# Shaping an antibody against biotin carboxyl carrier protein

An arginine projects from a strand of the biotin carboxyl carrier protein of acetyl-CoA carboxylase, with acidic loops nearby and hydrophobic residues farther along the surface. This Pseudomonadota protein is our target, and the binder is an antibody Fv. No experiments are involved: all structures and effects on binding are computed predictions.

Target sequence: MLEVTAPFVGIFYRAPRPGAPPYIEVGSQVVEDTTIGIIEVMKLMNAVRAEARGTVVEILVADGAVVEYGQALVRISRGAQRG

Starting antibody: VH: EVQLVQSGAEVKKPGASVKVSCKASGYDFLGFEMYWVRQAPGQGLEWIGEILTGAGITNFNEKFKSRATLTVDTSTSTAYLELSSLRSEDTAVYYCARSYSGSYWGQGTLVTVSS VL: DIQMTQSPSSLSASVGDRVTITCKASQNVINNVAWFQQKPGKAPKGLIRSASTLLSGVPSRFSGSGSGTDFTLTISSLQPEDFATYYCQQSYLGTSTFGQGTKVEIK

Backbone model:
């Protein structure tokens, strides 16, 4: 079980824009460079990546919430295999 | 398989613009960022900028911000770099790349700027 | 603007040598550093992400270390296919900068 953590402080968004589907949901298959969300830092939007292969098992932070450096955002199970 | 296929080589005169395409296949185009990097002959790698393909949000190296435009066409899974007001110093191979941590790079597009 | 200063600019080594390449960031980038290998006429290939995480398919003789401002790529036992130019890259806070490169040549 791996946690994706916030690389810096900011506002976490689950979707690329209001009203759009989230980048990932529980059950999503991800690879290392899959975008899982966006953190807004001082007016800059920064993609947050999964950093691991696997299946999203939990989303730990609400859309629009403030996050701190190192805060867990998403949990990933490494049991899934990408073909 | 993941592939990034770029448009062909271009020869331009100073002051012109160039638009390089990067067609992606083999993955969910909107789930990954696209980066643009260039390399002048005999020189190192230079980051131009990135586009969050799903959001259309761009981040640029300040050196290029006034002259570079990054866009995507989601219906064709294609990213574009447009660079205007070309100078001889802009002669380089231009690459698209899917991720800063991955090994998925386009084949490169040589842009030559000469009088 | 965050600068990445890479050293040495070039080095000569023999097959089997331990090779160390360093990068220094002009400010704290935490662990937001990647390393790339490039051979002439080819696109770069990723080796390391997040300072120390080896990418899939990269041989275990490659390793990365460091945090903050000082970062190192190590090749524990140089192989013939490792003669190439190596680049570090920072990607902190929505911008990115490459080091100037280190050419590793056959002695």

Numbering runs sequentially along each chain rather than following an antibody scheme. Antibody residues are marked heavy or light. Each mutant is compared with the parent sequence, meaning the best design so far.

## The heavy loops and the target's central strands

Problem: What happens when heavy L52P in CDR-H2 is paired with light G94A in CDR-L3?

Solution: Predicted affinity falls, and the mutant has no reliable binding pose. In the parent, heavy Leu52 rests against target Ile38, and the backbone of light Gly94 hydrogen-bonds to target Asn46. Both replacements restrict the backbone, so either could be responsible.

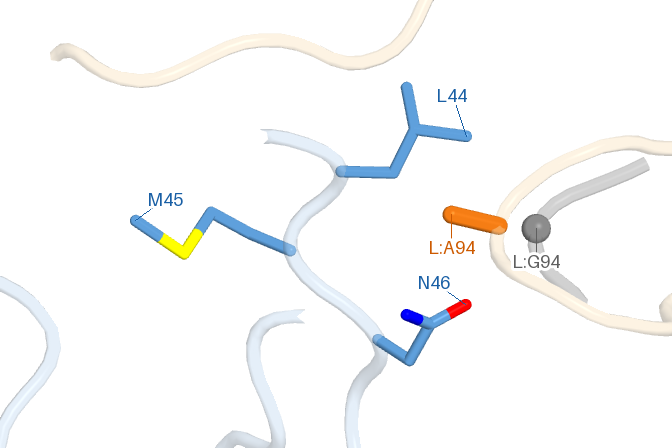
Light G94A near target Leu44, Met45 and Asn46, with the old side chain gray, the new one orange and the target's residues blue. The close-ups each come from a single predicted structure, whose polar contacts are dashed; the text counts only contacts that most of the models share.

Problem: How does heavy E33P, in CDR-H1, fare?

Solution: It is predicted to be tolerated, though the parent stays. Heavy Glu33 packs on target Ala47 and forms a salt bridge with Arg49, whereas proline only grazes target Thr35 and Ala47. The salt bridge seems dispensable.

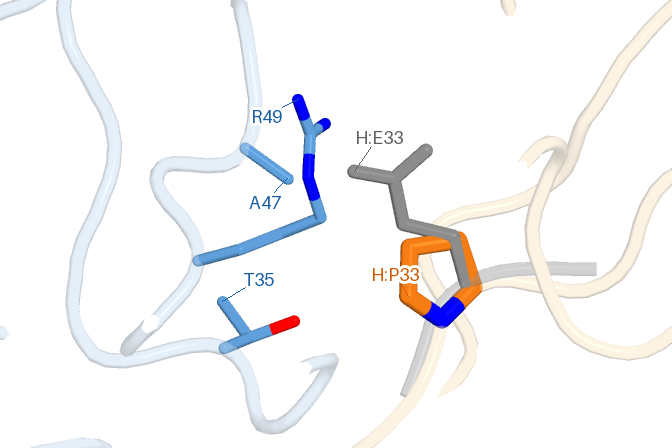
Heavy E33P with target Thr35, Ala47 and Arg49.

Problem: What does heavy G31N do in the same loop?

Solution: Predicted affinity holds steady, and the mutation is not kept. Asparagine preserves the glycine's hydrogen bonds to target Thr35, while heavy Glu33 loses its packing on target Ala47. Position 31 binds through its backbone, which probably explains why it accepts a side chain.

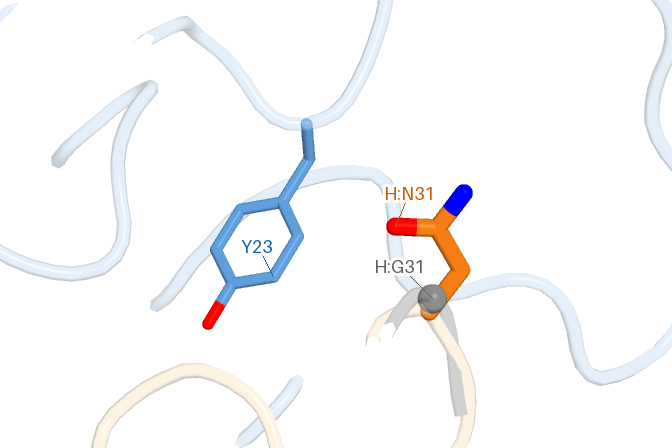
Heavy G31N beside target Tyr23.

Problem: And heavy L30V, one position earlier?

Solution: This is predicted to be harmless, with no gain to carry forward. Leucine and valine both merely brush target Tyr23, so there is little contact to lose.

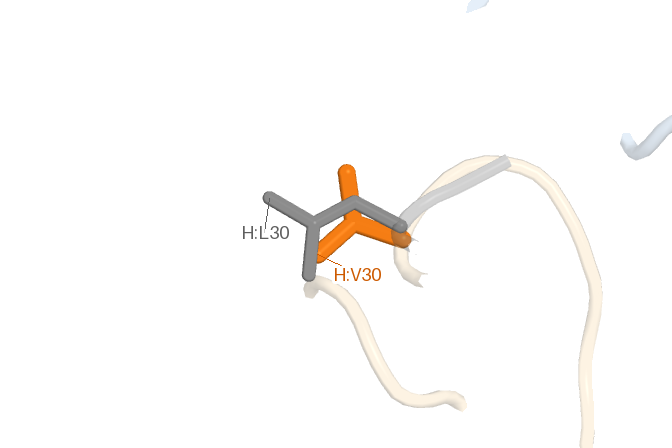
Heavy L30V, with no target residue close enough to be drawn.

Problem: What is the effect of heavy S99N in CDR-H3?

Solution: The mutation is predicted to be damaging. Heavy Ser99 sits against target Asp33 and hydrogen-bonds to it, but the asparagine mutant finds no dependable pose. Asparagine can also donate hydrogen bonds, so its greater size or different geometry is the likely obstacle.

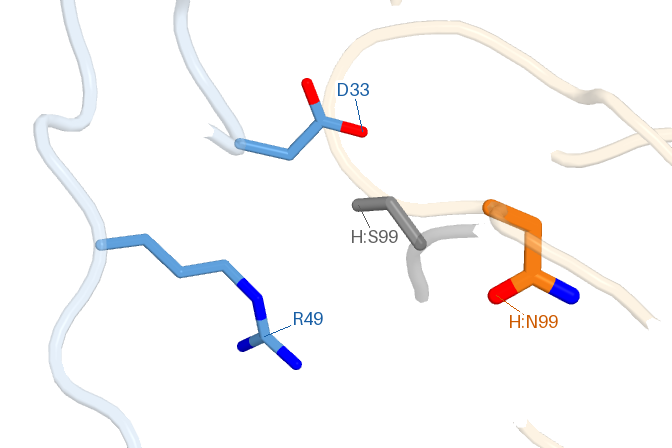
Heavy S99N with target Asp33 and Arg49.

Problem: How do heavy E33D and heavy N59T, in CDR-H1 and CDR-H2, perform together?

Solution: Predicted affinity is lower, and the pose becomes uncertain. Aspartate shortens the side chain that reaches target Arg49, while threonine replaces an amide that hydrogen-bonds to the backbone of target Met45. The tolerated proline at heavy 33 casts some suspicion on N59T, but neither mutation is tested alone.

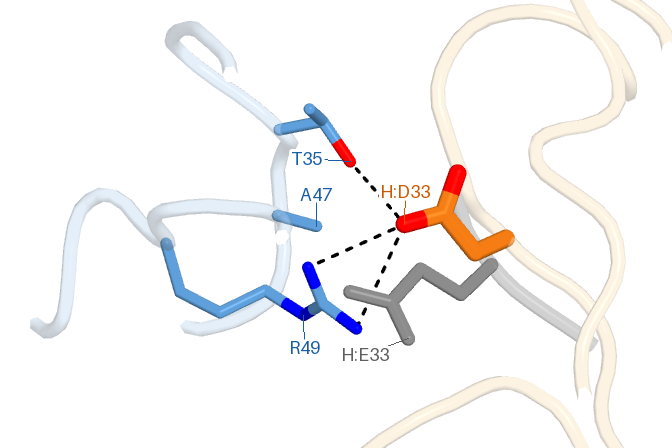
Heavy E33D with target Thr35, Ala47 and Arg49.

## The light-chain flank and the heavy loops beside it

Problem: What comes of combining heavy Y104W in CDR-H3, light I30R in CDR-L1 and light L93F in CDR-L3?

Solution: The trio is predicted to be harmful, leaving no trustworthy pose. Heavy Tyr104 has no consistent target contact, light Ile30 lies against target Tyr69, and light Leu93 meets target Phe8 and Val41. All three side chains grow, so crowding is plausible, though its source is unclear.

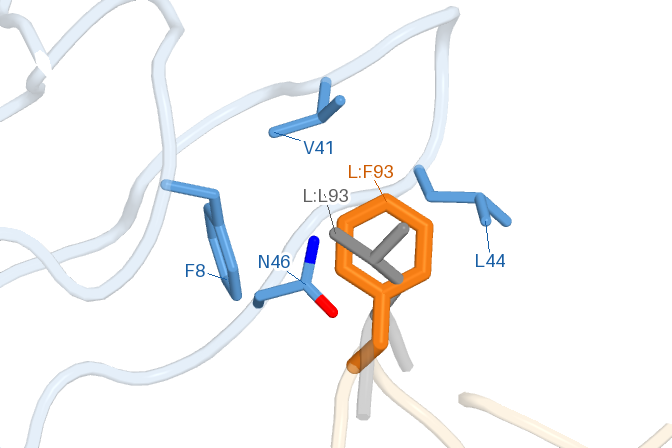
Light L93F with target Phe8, Val41, Leu44 and Asn46.

Problem: What about heavy E33D with light I30T and light Y92I?

Solution: Predicted affinity falls, with no convincing model of the complex. Besides the shortened acid at heavy 33, threonine offers less hydrophobic surface to target Tyr69, and isoleucine removes the CDR-L3 ring that packs on target Phe8. Any of these could contribute.

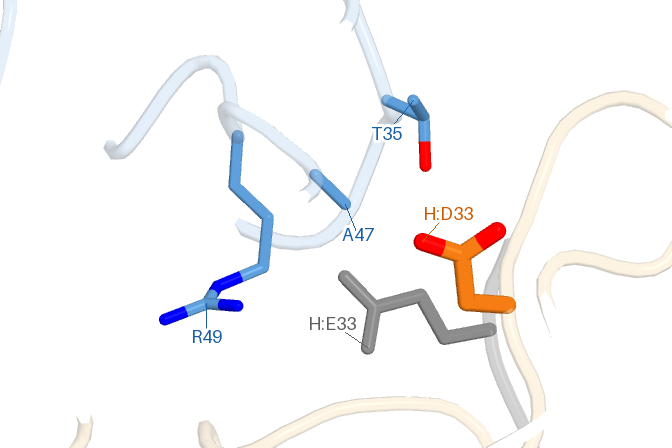
Heavy E33D, one of this mutant's three mutations, near target Thr35, Ala47 and Arg49.

Problem: How does CDR-H3 respond to heavy S99R and S101R?

Solution: The pair is predicted to be damaging, and no clear pose emerges. Heavy Ser99 bonds to target Asp33, which heavy Ser101 only skims. Arginine complements that acid in charge, but two long side chains may not fit, and target Arg49 could repel them.

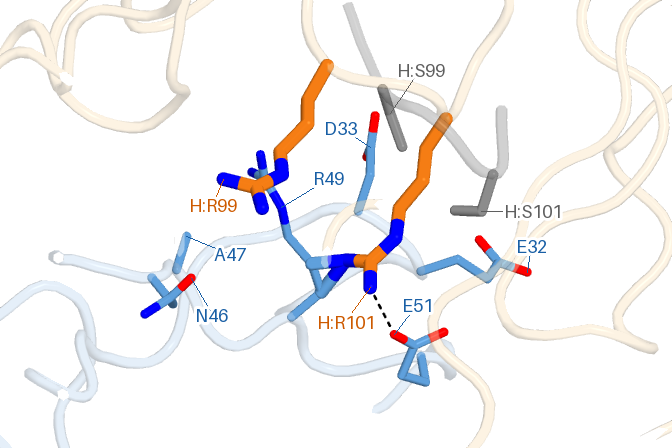
Heavy S99R and S101R with target Glu32, Asp33, Arg49 and Glu51.

Problem: What follows from heavy F32P in CDR-H1 plus light G94I?

Solution: Predicted affinity is lower, and the binding mode is unresolved. Proline removes a ring that covers target Val31, Asp33 and Thr34. Isoleucine adds branched bulk where the glycine backbone meets target Asn46. The two effects cannot be separated.

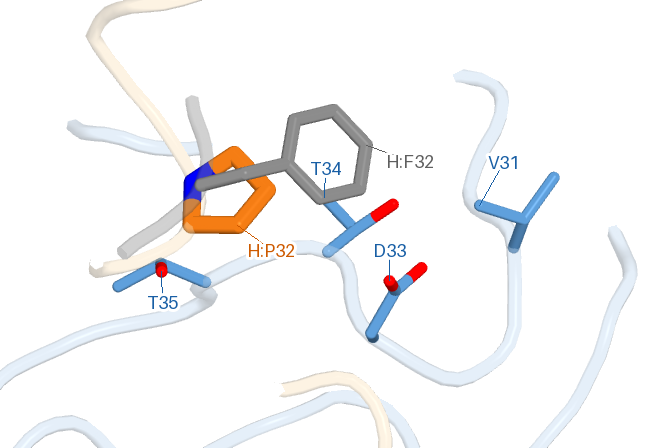
Heavy F32P laid onto the parent's pose, with target Val31, Asp33, Thr34 and Thr35.

Problem: What does light I30F do by itself?

Solution: It is predicted to be tolerated, and the parent is retained. Phenylalanine packs on target Tyr69 just as isoleucine does. There seems to be room for a ring, but no reward for it.

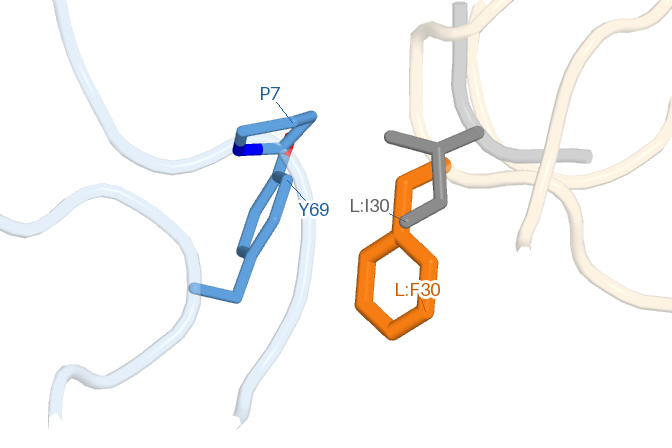
Light I30F with target Pro7 and Tyr69.

Problem: How does a mutant carrying heavy N59D, heavy R98Y and light Y92G compare?

Solution: Its predicted affinity is lower, and it cannot be placed reliably. Heavy 59 loses the amide that bonds to the target's Met45 backbone, heavy 98 in CDR-H3 loses the charge that pairs with target Asp33, and light 92 loses its ring against target Phe8. Each is a plausible cause.

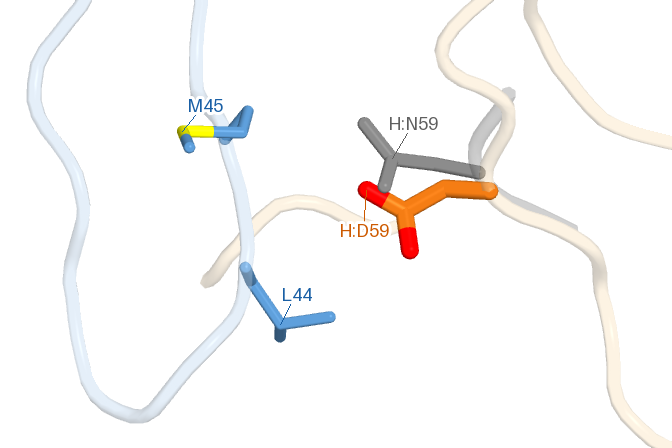
Heavy N59D laid onto the parent's pose, with target Leu44 and Met45.

Problem: What happens with heavy E33Y alone?

Solution: It is predicted to be harmful. The glutamate's contacts with target Ala47 and Arg49 give way to an uncertain pose. Since proline also gives up the salt bridge and is tolerated, tyrosine's bulk is the likelier explanation.

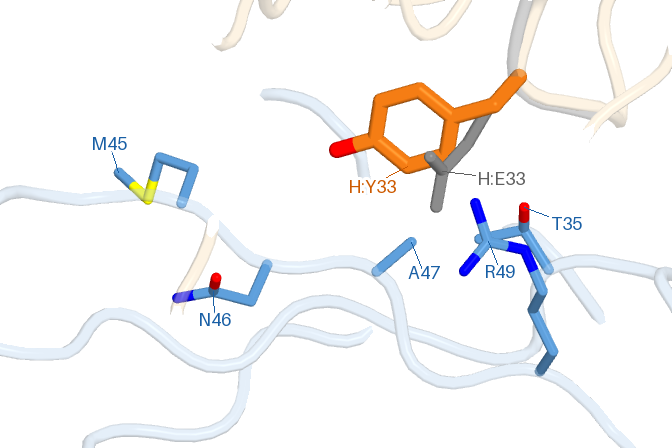
Heavy E33Y with target Thr35, Met45, Asn46, Ala47 and Arg49.

## The target's proline-rich loop and aromatic patch

Problem: What is the effect of heavy G54A in CDR-H2?

Solution: Predicted affinity rises sharply, and this mutant becomes the parent sequence. Glycine offers only a backbone hydrogen bond to target Arg17. Alanine keeps that bond and adds packing against target Pro16 and Tyr23. Its methyl group apparently fills a small hydrophobic gap, and may also steady the loop.

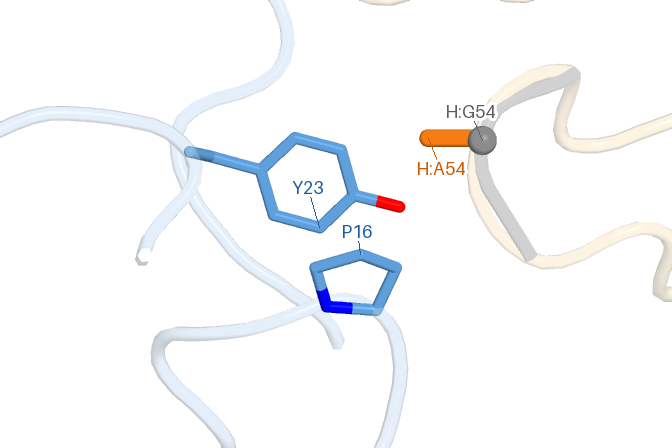
Heavy G54A with target Pro16 and Tyr23.

Problem: How do heavy Y100S and S103L, both in CDR-H3, fare alongside light I30Q?

Solution: Together they are predicted to be advantageous, and all three enter the parent sequence. Heavy Tyr100, which packs on target Arg49 in the starting design, has no stable contact in the G54A parent. Serine there hydrogen-bonds to Arg49. Heavy 103 goes from no regular contact to grazing target Asp33, and light Gln30 maintains the packing on target Tyr69.

Elsewhere, heavy Ser99 regains its bond to target Asp33, light Asn31 packs on target Tyr69, and light Asn32 bonds to the backbone of target Pro7. This suggests a closer fit across both chains, with no single mutation earning the credit.

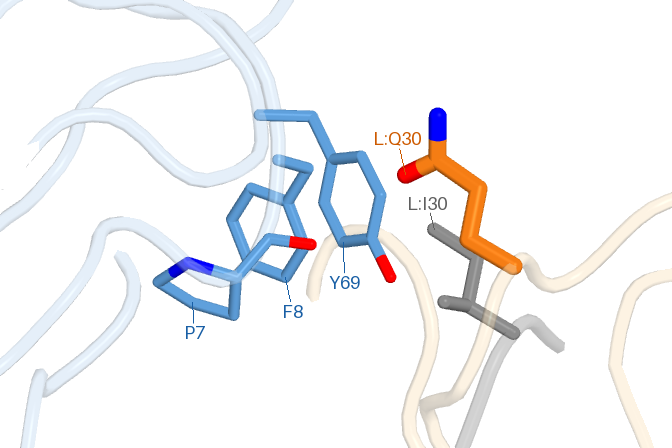
Light I30Q with target Pro7, Phe8 and Tyr69.

Problem: What do heavy G31S and light L93T do together?

Solution: Predicted affinity is higher, so both are carried forward. Heavy Ser31 keeps the backbone hydrogen bonds to target Thr35, and light Thr93 packs on target Phe8 and Val41 as leucine does. These unchanged contacts do not explain the gain.

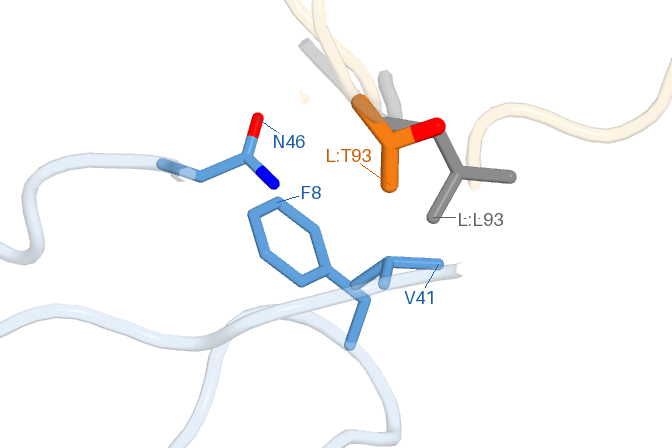
Light L93T with target Phe8, Val41 and Asn46.

## CDR-H2 and the light chain's polar contacts

Problem: How does heavy A55E in CDR-H2 turn out?

Solution: Predicted affinity falls steeply, and the parent stays. Alanine packs on target Pro16. Glutamate does too, and adds packing on target Arg17 and a hydrogen bond to its backbone. Meanwhile, heavy Glu33 recovers its salt bridge with target Arg49 but loses its hydrogen bond to Thr35 and its packing on Thr35 and Ala47. The larger, charged residue may shift the heavy chain or be costly to strip of water.

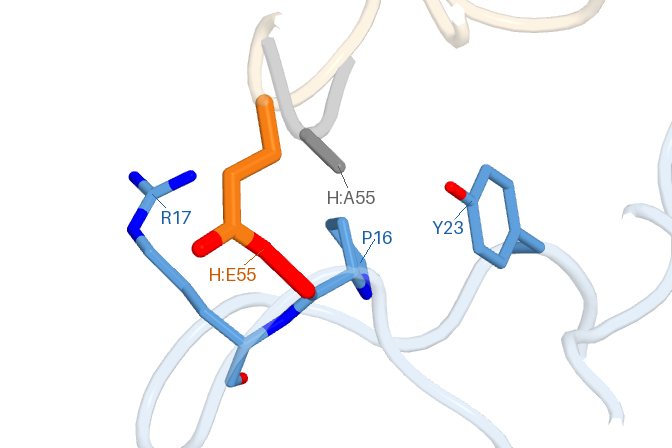
Heavy A55E with target Pro16, Arg17 and Tyr23.

Problem: What results from light R49N, in the framework, together with light G94D?

Solution: The pair is predicted to be severely damaging, with no credible pose. Light Arg49 packs on target Glu32 and Glu51, and holds Glu51 by both a salt bridge and a hydrogen bond to its backbone. Asparagine lacks that reach and charge. Aspartate, for its part, adds a charge where light Gly94 meets target Asn46. Either mutation could account for the loss.

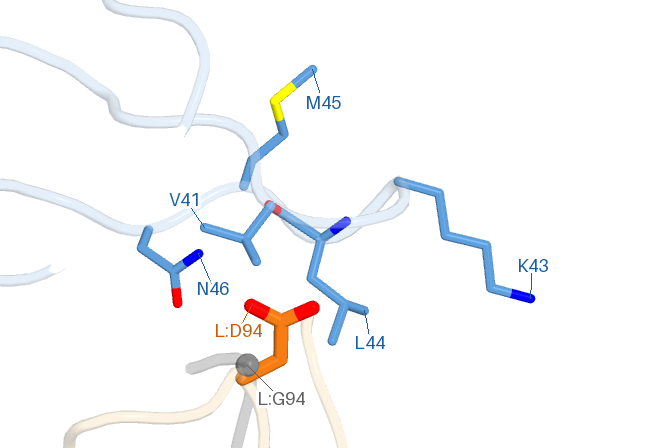
Light G94D laid onto the parent's pose, with target Val41, Lys43, Leu44, Met45 and Asn46.

## The whole interface

The best design carries heavy G31S, G54A, Y100S and S103L with light I30Q and L93T. Its predicted affinity is much higher than the starting antibody's, and its interface is modelled with confidence.

Final antibody: VH: EVQLVQSGAEVKKPGASVKVSCKASGYDFLSFEMYWVRQAPGQGLEWIGEILTAAGITNFNEKFKSRATLTVDTSTSTAYLELSSLRSEDTAVYYCARSSSGLYWGQGTLVTVSS VL: DIQMTQSPSSLSASVGDRVTITCKASQNVQNNVAWFQQKPGKAPKGLIRSASTLLSGVPSRFSGSGSGTDFTLTISSLQPEDFATYYCQQSYTGTSTFGQGTKVEIK

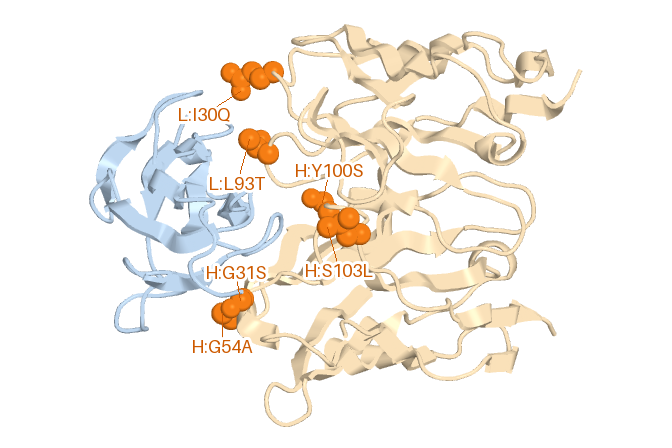
The final complex, with the target pale blue, the antibody pale orange and the side chains that differ from the start shown as orange spheres.

The predictions favor small side chains against the target's Pro16 loop. Alanine at heavy 54 is the clearest single gain, and alanine is strongly preferred over glutamate at heavy 55. Nearby, hydrophobic heavy Leu52 and Ile57 cover target Ile38 and Met45, while heavy Asn59 bonds to the Met45 backbone.

Around target Asp33 and Arg49, the favored design uses heavy Arg98 for a salt bridge and serines at heavy 99 to 101 for short hydrogen bonds. Heavy Phe32 supplies aromatic packing, and heavy 31 holds target Thr35 through its backbone. Heavy 33 needs no salt bridge, but tyrosine there is disfavored, as is asparagine at heavy 99.

On the light chain, the models favor keeping positively charged Arg49 against target Glu32 and Glu51, aromatic Tyr92 and compact Thr93 against target Phe8, and Gly94 beside target Asn46. Every mutant replacing light Arg49, Tyr92 or Gly94 has lower predicted affinity, although each also carries other mutations. Light 30 is more permissive, packing on target Tyr69 as isoleucine, phenylalanine or glutamine. Overall, the predictions favor a close fit by modest side chains, and argue against adding bulk or charge merely because an opposite charge lies nearby.